Side-chain swaps in a minibinder against an archaeal oxidoreductase domain protein

The target was an FAD dependent oxidoreductase domain-containing protein from a Euryarchaeota archaeon: MISIIGAGLKGLSCGLTLQNYGYSVKIIEERQEIGNPIRSPGWLTAPLDEDVMKLSKSFETSIGFSVRREWLERAFATKFTSNNGQIILKTRYQNDSPEVIDCTGYKSHYPGWPMSSKQNDEYCTWYGGLSLIDDLPHDFKINSINATSFCIERYDGLAECWANHPMKEPKKGWIEVMQGEHHKNIKMISATNSIEKGKRMATEYIQNK

The starting design was a minibinder of 76 residues: MKYLLEFENEDGERISVRYSDDSISIFDEDGNLLLSLEFDTNFFRDESEYIFRIIRRLVRYFLGRNFKITFRRSIS

A model of the two together, with the target as the first chain:
């Protein structure tokens, strides 16, 4: 039995990868829910398996695939459970197994507060927000991206905006605000990057056994 | 103590939820397990309203926003 610490997208991806290699896996999460809903965008740079895309209601746009981050996390959890994986919430890891993988990422003890970390110049604060599509800040266009920001249409008809600098507010205000510490390279904040990181952690664990 | 809830959305899609003090399991209408979550048993001792909040979020994920409870009973 291999224990994964953290039920975010990275941990879920790691768990699925280990299951594909035939391992029995459990995921242990300190929080009461899967994922970390206010830290990372719902944006994929590459497609996933069709069943995951359907379960998460992901869809293609001109800048990649749009997905609600929490629905993607739950789609991965559904597959993990269907492969007899165990997810244990509101539980601290007790250091009671020699076979453990730490898949925790950026953390906050309170929702909405930025993670405190010692960073080199490669990391910065990313600011996220949800707005109505017809109320976007005037410096954003739906389904557009540049080196410092992007805006993508969501399944629910809202716009999800992210930038590595503070954003101007929509006229009616943000429906939801998000914030996280990520690498300044915009590709590294995508859900695709989290998934690939989880896969690499699993394969590296297997190689070093 | 264990409970069974059934939910249905406007399109007639249904799921069932079995829950207890330390677990939530969600099944499709054919009885296939969709999601199973376990919790520290002490978590729910004083937070019965909280488990319903979690269940509603999970039901919304599978059924969307417009759903209703169609069945409820204890099954311990």
């Amino acid at each position: 039995m291999i224990s994964i610490i953290g039920a975010g997208l990275k941990g879920l991806s790691c768990g699925l990868t280990l299951q594909n290699y035939g391992y029995s896996v459990k995921i242990i999460e300190e929080r009461q829910e899967i994922g970390n809903p206010i830290r990372s965008p719902g944006w994929l740079t590459a497609p996933l398996d069709e069943d995951v895309m359907k379960l998460s209601k992901s869809f293609e746009t001109s800048i990649g695939f749009s997905v609600r981050r929490e629905w993607l996390e739950r789609a991965f959890a559904t597959k993990f459970t269907s492969n007899n994986g165990q997810i244990i919430l509101k539980t601290r890891y007790q250091n009671d197994s020699p076979e453990v993988i730490d898949c925790t990422g950026y953390k906050s003890h309170y929702p909405g507060w930025p993670m405190s970390s010692k960073q080199n110049d490669e990391y910065c604060t990313w600011y996220g927000g949800l707005s109505l599509i017809d109320d976007l800040p005037h410096d954003f266009k739906i389904n557009s991206i540049n080196a410092t920001s992007f805006c993508i249409e969501r399944y629910d008809g809202l716009a999800e905006c992210w930038a590595n600098h503070p954003m101007k507010e929509p006229k009616k205000g943000w429906i939801e605000v998000m914030q996280g510490e990520h690498h300044k390279n915009i590709k590294m904040i995508s859900a695709t990057n989290s998934i690939e990181k989880g896969k690499r952690m699993a394969t590296e664990y297997i190689q070093n056994k | 103590m264990k409970y069974l809830l059934e939910f249905e959305n406007e399109d007639g899609e249904r799921i069932s939820v079995r829950y207890s003090d330390d677990s939530i399991s969600i099944f499709d209408e054919d009885g296939n397990l969709l999601l199973s979550l376990e919790f520290d048993t002490n978590f729910f001792r004083d937070e019965s309203e909280y488990i319903f909040r979690i269940i509603r979020r999970l039901v919304r994920y599978f059924l969307g926003r417009n759903f209703k409870i169609t069945f409820r009973r204890s099954i311990s």

The site combined an exposed strand, a helical surface and neighboring loops. The binder's fourth strand paired with the target strand running from Gln86 to Leu89. Its first helix reached target Leu55, Trp71, Arg74 and Ala75 on the helical surface, as well as a target loop bearing Gln32 and Glu33.

All structures and binding effects described here were computed, and none was measured. Each variant was made by swapping residues in the template, the best design at that point, and was compared with it.

Carrying Leu37→Tyr/Glu38→Lys, the binder was predicted to bind worse than the template. Binder Leu37 had nestled against target Ile34, Ile87 and Leu89, while binder Glu38 had hydrogen-bonded to target Gln86. The variant could not be placed reliably on the target. Crowding of the aliphatic patch by tyrosine and loss of the glutamate were both plausible causes.

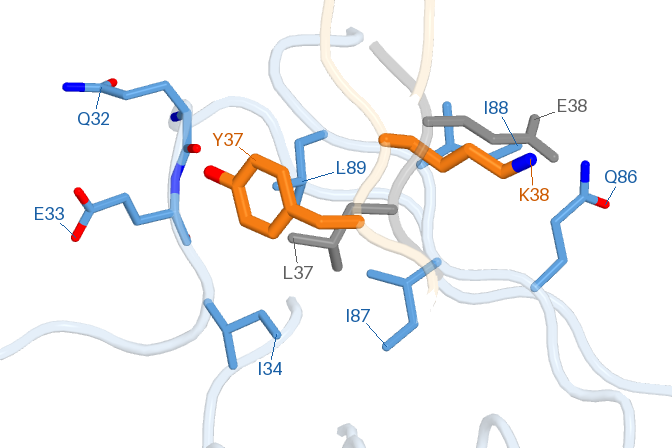
Leu37→Tyr/Glu38→Lys is overlaid on the template's pose near target Ile34 and Gln86 to Leu89, with old side chains gray, new ones orange and target residues blue. Only one of the repeated predictions is pictured each time, with dashes for its possible hydrogen bonds; some don't hold up in repeat predictions, and the text doesn't count them.

For the Glu38→Gln variant, the predicted affinity declined. Binder Glu38 had lain against target Gln86 and Ile88, its backbone pairing with target Ile87 and Leu89. No dependable pose emerged for the variant, but since glutamine keeps nearly the same shape, the result suggested that the carboxylate itself mattered, perhaps as the stronger hydrogen-bond acceptor.

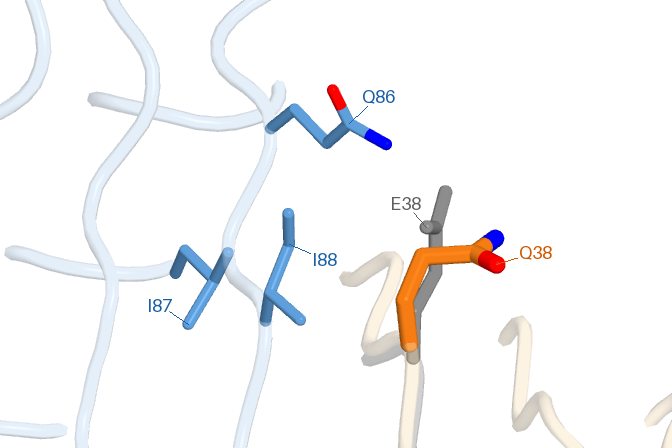
Glu38→Gln is shown beside target Gln86, Ile87 and Ile88.

Making Phe39→Leu/Phe43→Met in the binder weakened its modelled binding. Binder Phe39 had rested on target Leu89, and Phe43, in the following binder loop, on target Gln32 and Lys90. Both swaps traded a flat ring for a smaller side chain, which may have covered these residues less well, although the new arrangement was uncertain.

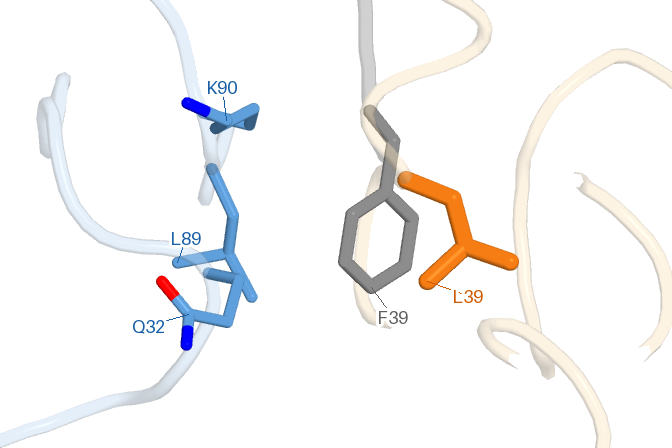
Phe39→Leu is overlaid on the template's pose near target Gln32, Leu89 and Lys90.

With Tyr61→Phe, the binder was expected to attach far more firmly. Tyr61, on the binder's first helix, had pressed against target Trp71 and Arg74 and hydrogen-bonded to the backbone of target Leu55 and Ala75. Phenylalanine gave up those bonds but packed against all of these residues, and binder Phe62 gained contact with target Leu55 and Thr78. A buried hydroxyl must repay the cost of leaving water, and here a plain ring probably seated more favorably without it. This variant became the template.

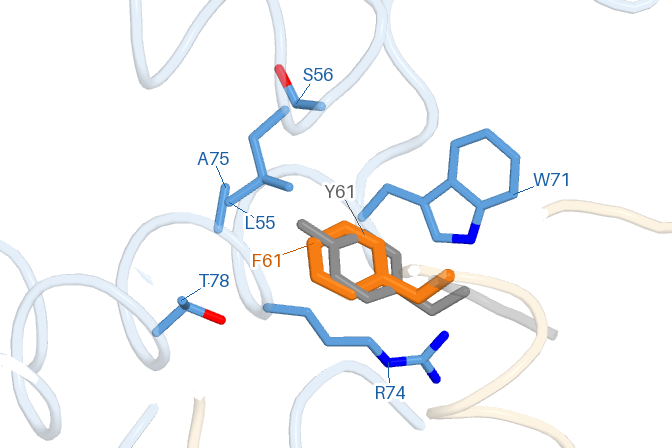
Tyr61→Phe is shown among target Leu55, Trp71, Arg74, Ala75 and Thr78.

Carrying Phe62→Trp, the binder was predicted to bind far worse than the new template. Phenylalanine at this helix position had sat against target Leu55 and Thr78, whereas tryptophan only grazed them. The larger indole apparently could not settle into the same space, and a contact gained between binder Leu33 and target Thr81 did not compensate.

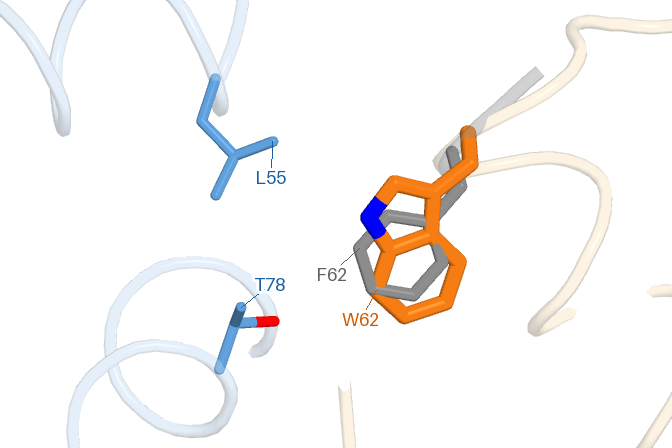
Phe62→Trp is shown beside target Leu55 and Thr78.

For the Leu35→Asn/Phe39→Ile variant, the computed affinity fell sharply. On the binder's fourth strand, Leu35 had covered target Ala77 and Phe39 had covered target Leu89. No trustworthy complex was obtained. A polar amide facing a methyl group and a branched chain in place of a ring could each have spoiled the nonpolar fit.

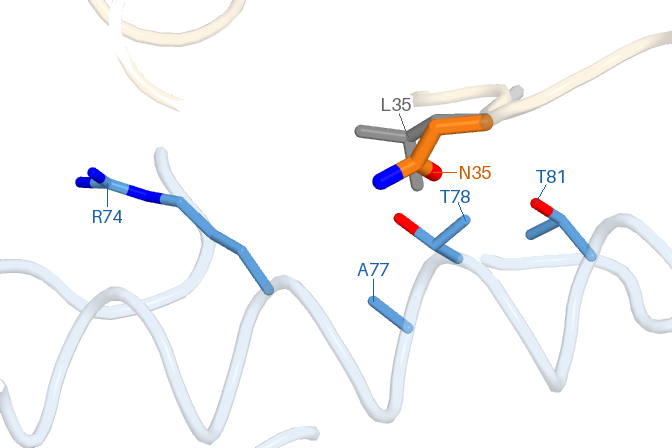
Leu35→Asn is overlaid on the template's pose near target Arg74, Ala77, Thr78 and Thr81.

The single swap Phe39→Leu greatly weakened predicted binding. It removed the ring that had lain on target Leu89 and left the binder without a well-defined position. Because leucine is also hydrophobic, the position seemed to need the reach or flat face of phenylalanine. Loss of that ring might also have accounted for the earlier pairs that included it.

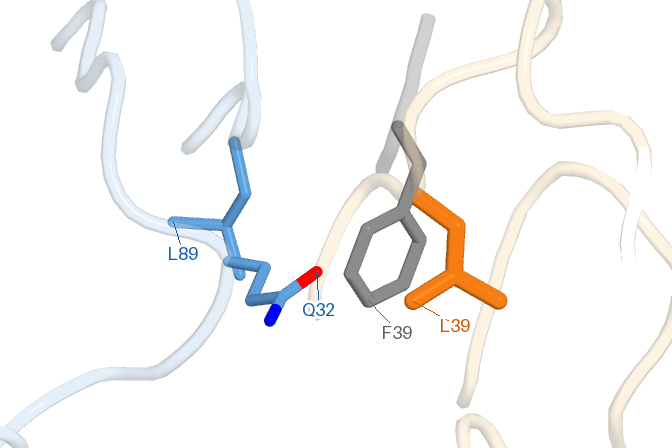
Phe39→Leu is overlaid on the template's pose beside target Gln32 and Leu89.

With Arg57→Asn/Phe61→Lys, the binder was expected to attach much less firmly. Binder Arg57 had formed a salt bridge with target Glu33, which a short, neutral asparagine cannot do. Lysine brought a positive charge to where the binder's ring had met target Leu55, Trp71, Arg74 and Ala75. Either swap could have been costly, and there was no reliable structure to help tell them apart.

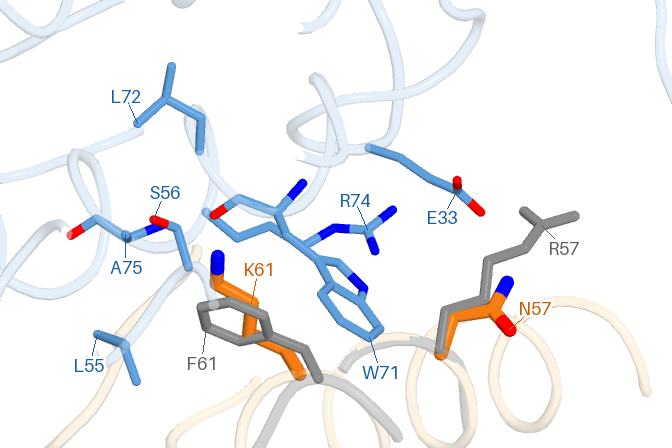
Arg57→Asn/Phe61→Lys is overlaid on the template's pose near target Glu33, Leu55, Trp71, Arg74 and Ala75.

Carrying Arg57→Lys, the binder was predicted to bind about as well as the template. Lysine kept the salt bridge to target Glu33, though it lost arginine's packing against that residue, and binder Leu33 gained contact with target Thr81. Positive charge therefore appeared to matter more than the group that bore it. The template kept its arginine.

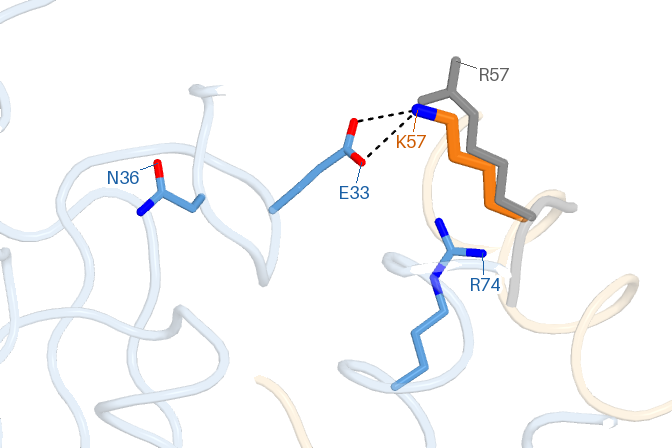
Arg57→Lys is shown with target Glu33, Asn36 and Arg74.

For the Phe61→Thr variant, the modelled affinity dropped steeply. Threonine still touched target Trp71 and Arg74, and added a hydrogen bond to the latter, but lost the packing against target Leu55 and Ala75. As with the original tyrosine, hydrogen bonding here seemed to be worth less than broad nonpolar contact.

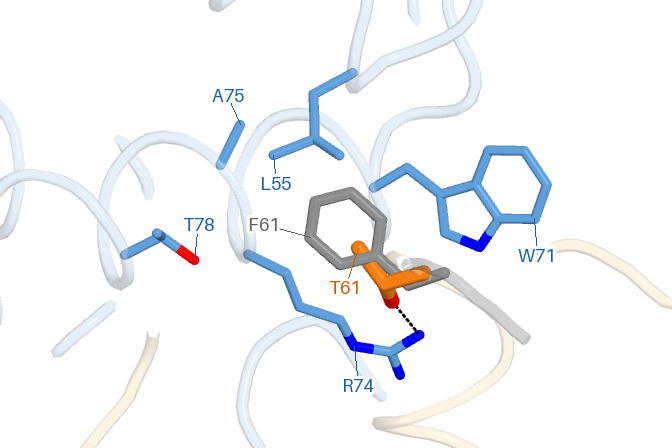
Phe61→Thr is shown among target Leu55, Trp71, Arg74, Ala75 and Thr78.

Introducing Ser36→Pro/Phe43→Lys severely weakened computed binding. Ser36, on the binder's fourth strand, had made a backbone hydrogen bond with target Thr81, and binder Phe43 had leaned on target Gln32 and Lys90. The variant's placement was unresolved. Proline lacks an amide hydrogen and may have distorted the strand, while the new lysine may have been repelled by target Lys90.

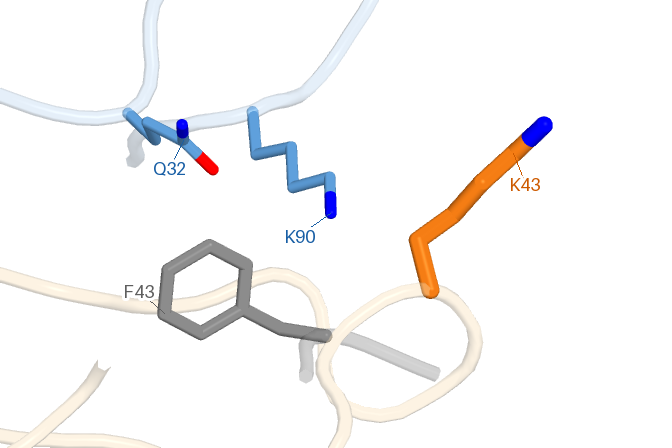
Phe43→Lys is overlaid on the template's pose beside target Gln32 and Lys90.

With Ser36→Pro/Phe43→Leu, the binder was expected to attach far less firmly. This time an uncharged side chain replaced the ring beside target Gln32 and Lys90, yet a convincing pose was still lacking. Suspicion thus fell on the shared proline near target Thr81, although both variants had also lost binder Phe43.

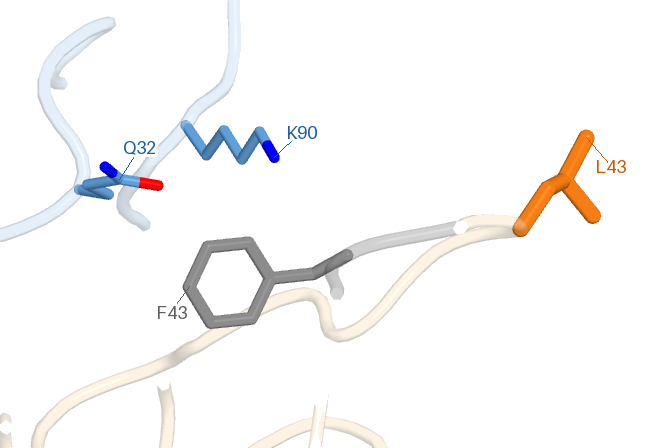
Phe43→Leu is overlaid on the template's pose beside target Gln32 and Lys90.

Carrying Leu35→His, the binder was predicted to bind much worse than the template. Leucine had lain over target Ala77, and the contacts of histidine could not be established. Together with the earlier asparagine variant, this suggested that the small nonpolar patch was poorly served by a polar partner.

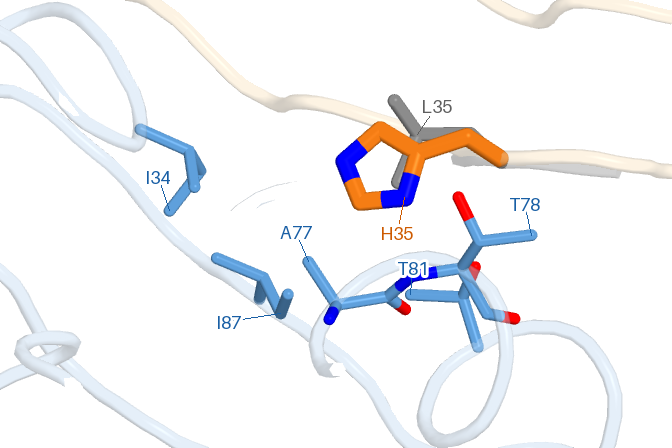
Leu35→His is overlaid on the template's pose near target Ile34, Ala77, Thr78, Thr81 and Ile87.

For the Phe43→Met/Leu58→Glu variant, the predicted affinity held roughly steady. Methionine stayed on target Lys90 but let go of target Gln32. On the binder's first helix, Leu58 had only brushed target Arg74, whereas glutamate formed a salt bridge with it. Binder Leu37 gained contact with target Ile34, but binder Arg57 came close to the like charge of target Arg74. Gains and losses may have cancelled, and neither swap was carried forward.

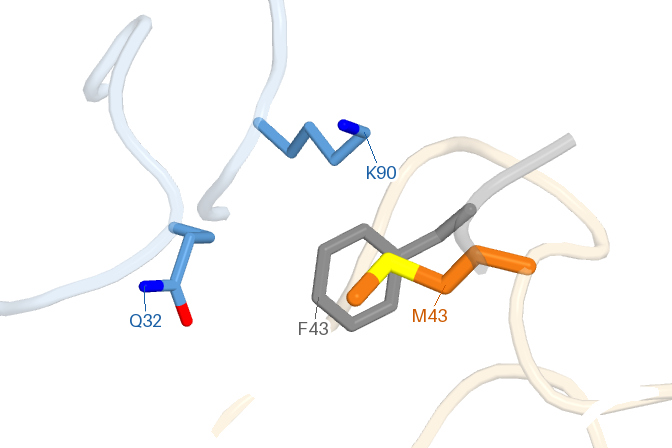
Phe43→Met is shown beside target Gln32 and Lys90.

Making Tyr50→Phe/Leu58→Arg in the binder greatly weakened modelled binding. In the template these helix residues had made only glancing contact, with target Gln32 and Arg74 respectively. The variant gave no credible pose. Repulsion between the new arginine and target Arg74 was a reasonable explanation, though a role for the lost hydroxyl could not be excluded.

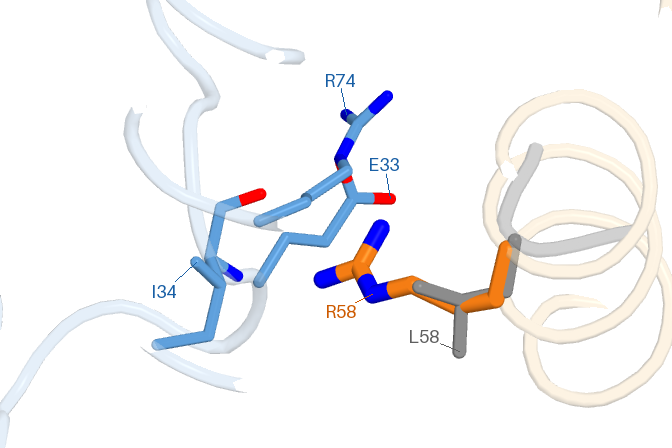
Leu58→Arg is overlaid on the template's pose near target Glu33, Ile34 and Arg74.

With Leu34→Ile/Leu58→Lys, the binder was expected to attach much less firmly. Leu34, on the binder's fourth strand, had merely skimmed target Thr78, Thr81 and Ser82, and binder Leu58 had skimmed target Arg74. The new geometry was uncertain. Still, both cations at position 58 had now accompanied large losses where glutamate had not, which pointed to charge repulsion, although none of these swaps was made alone.

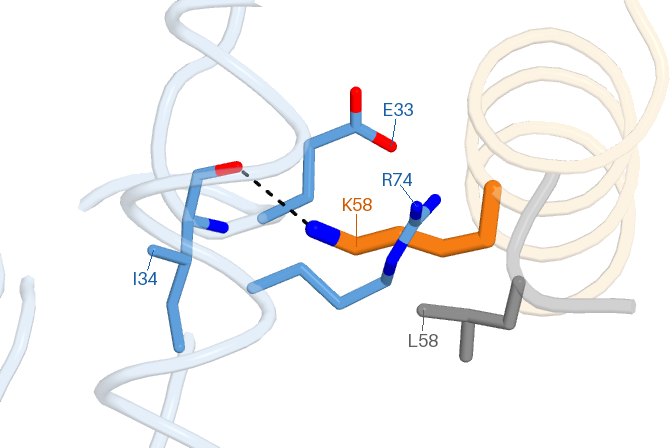
Leu58→Lys is shown with target Glu33, Ile34 and Arg74.

Carrying Ser36→Ala/Phe44→Ile, the binder was predicted to bind better than the template. Alanine preserved the backbone hydrogen bond with target Thr81, and binder loop position 44 had no lasting contact with the target before or after. Binder Leu33 gained contact with target Thr81, but it had also done so in variants that did not improve. The contacts therefore did not explain the gain, and neither swap could be credited alone. Both were kept.

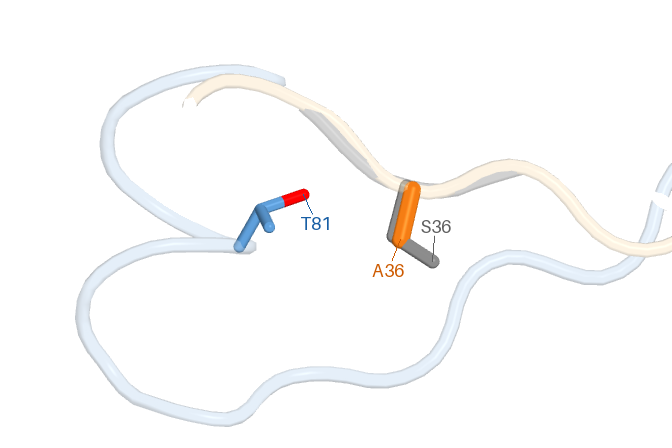
Ser36→Ala is shown beside target Thr81.

The best design overall thus carried Ser36→Ala/Phe44→Ile/Tyr61→Phe. Its interface was modelled with confidence, and it was predicted to bind far better than the starting design.

Its sequence was: MKYLLEFENEDGERISVRYSDDSISIFDEDGNLLLALEFDTNFIRDESEYIFRIIRRLVRFFLGRNFKITFRRSIS

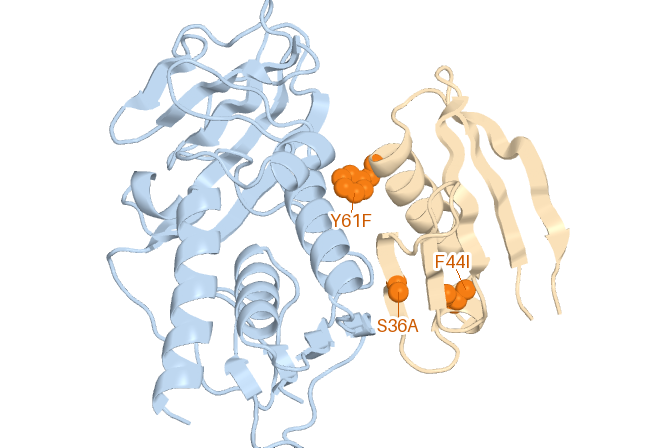
The whole final complex is shown with the target pale blue, the binder pale orange and the side chains that differ from the start as orange spheres.

Taken together, the predictions favored a binder that paired an unbroken strand with target Ile87 and Leu89, through the backbone of binder Glu38 and the nearby loop residue Asp40. Along that binder strand they favored Leu35 over target Ala77, Leu37 against target Ile87 and Leu89, a carboxylate at position 38 for target Gln86, and a phenyl ring at position 39 on target Leu89. Alanine or serine suited binder position 36. In the binder's loop, the best design kept Phe43 against target Gln32 and Lys90, with isoleucine beside it.

On the binder's helix, the predictions favored phenylalanine above all at position 61, among target Leu55, Trp71, Arg74 and Ala75, along with phenylalanine over tryptophan at 62 and arginine or lysine at 57 for target Glu33. They argued against polar groups at binder positions 35 and 61, aliphatic replacements at 39 and loss of the negative charge at 38. Less certainly, since the evidence came from paired swaps, they also disfavored proline at binder position 36 and a positive charge at 58, facing target Arg74.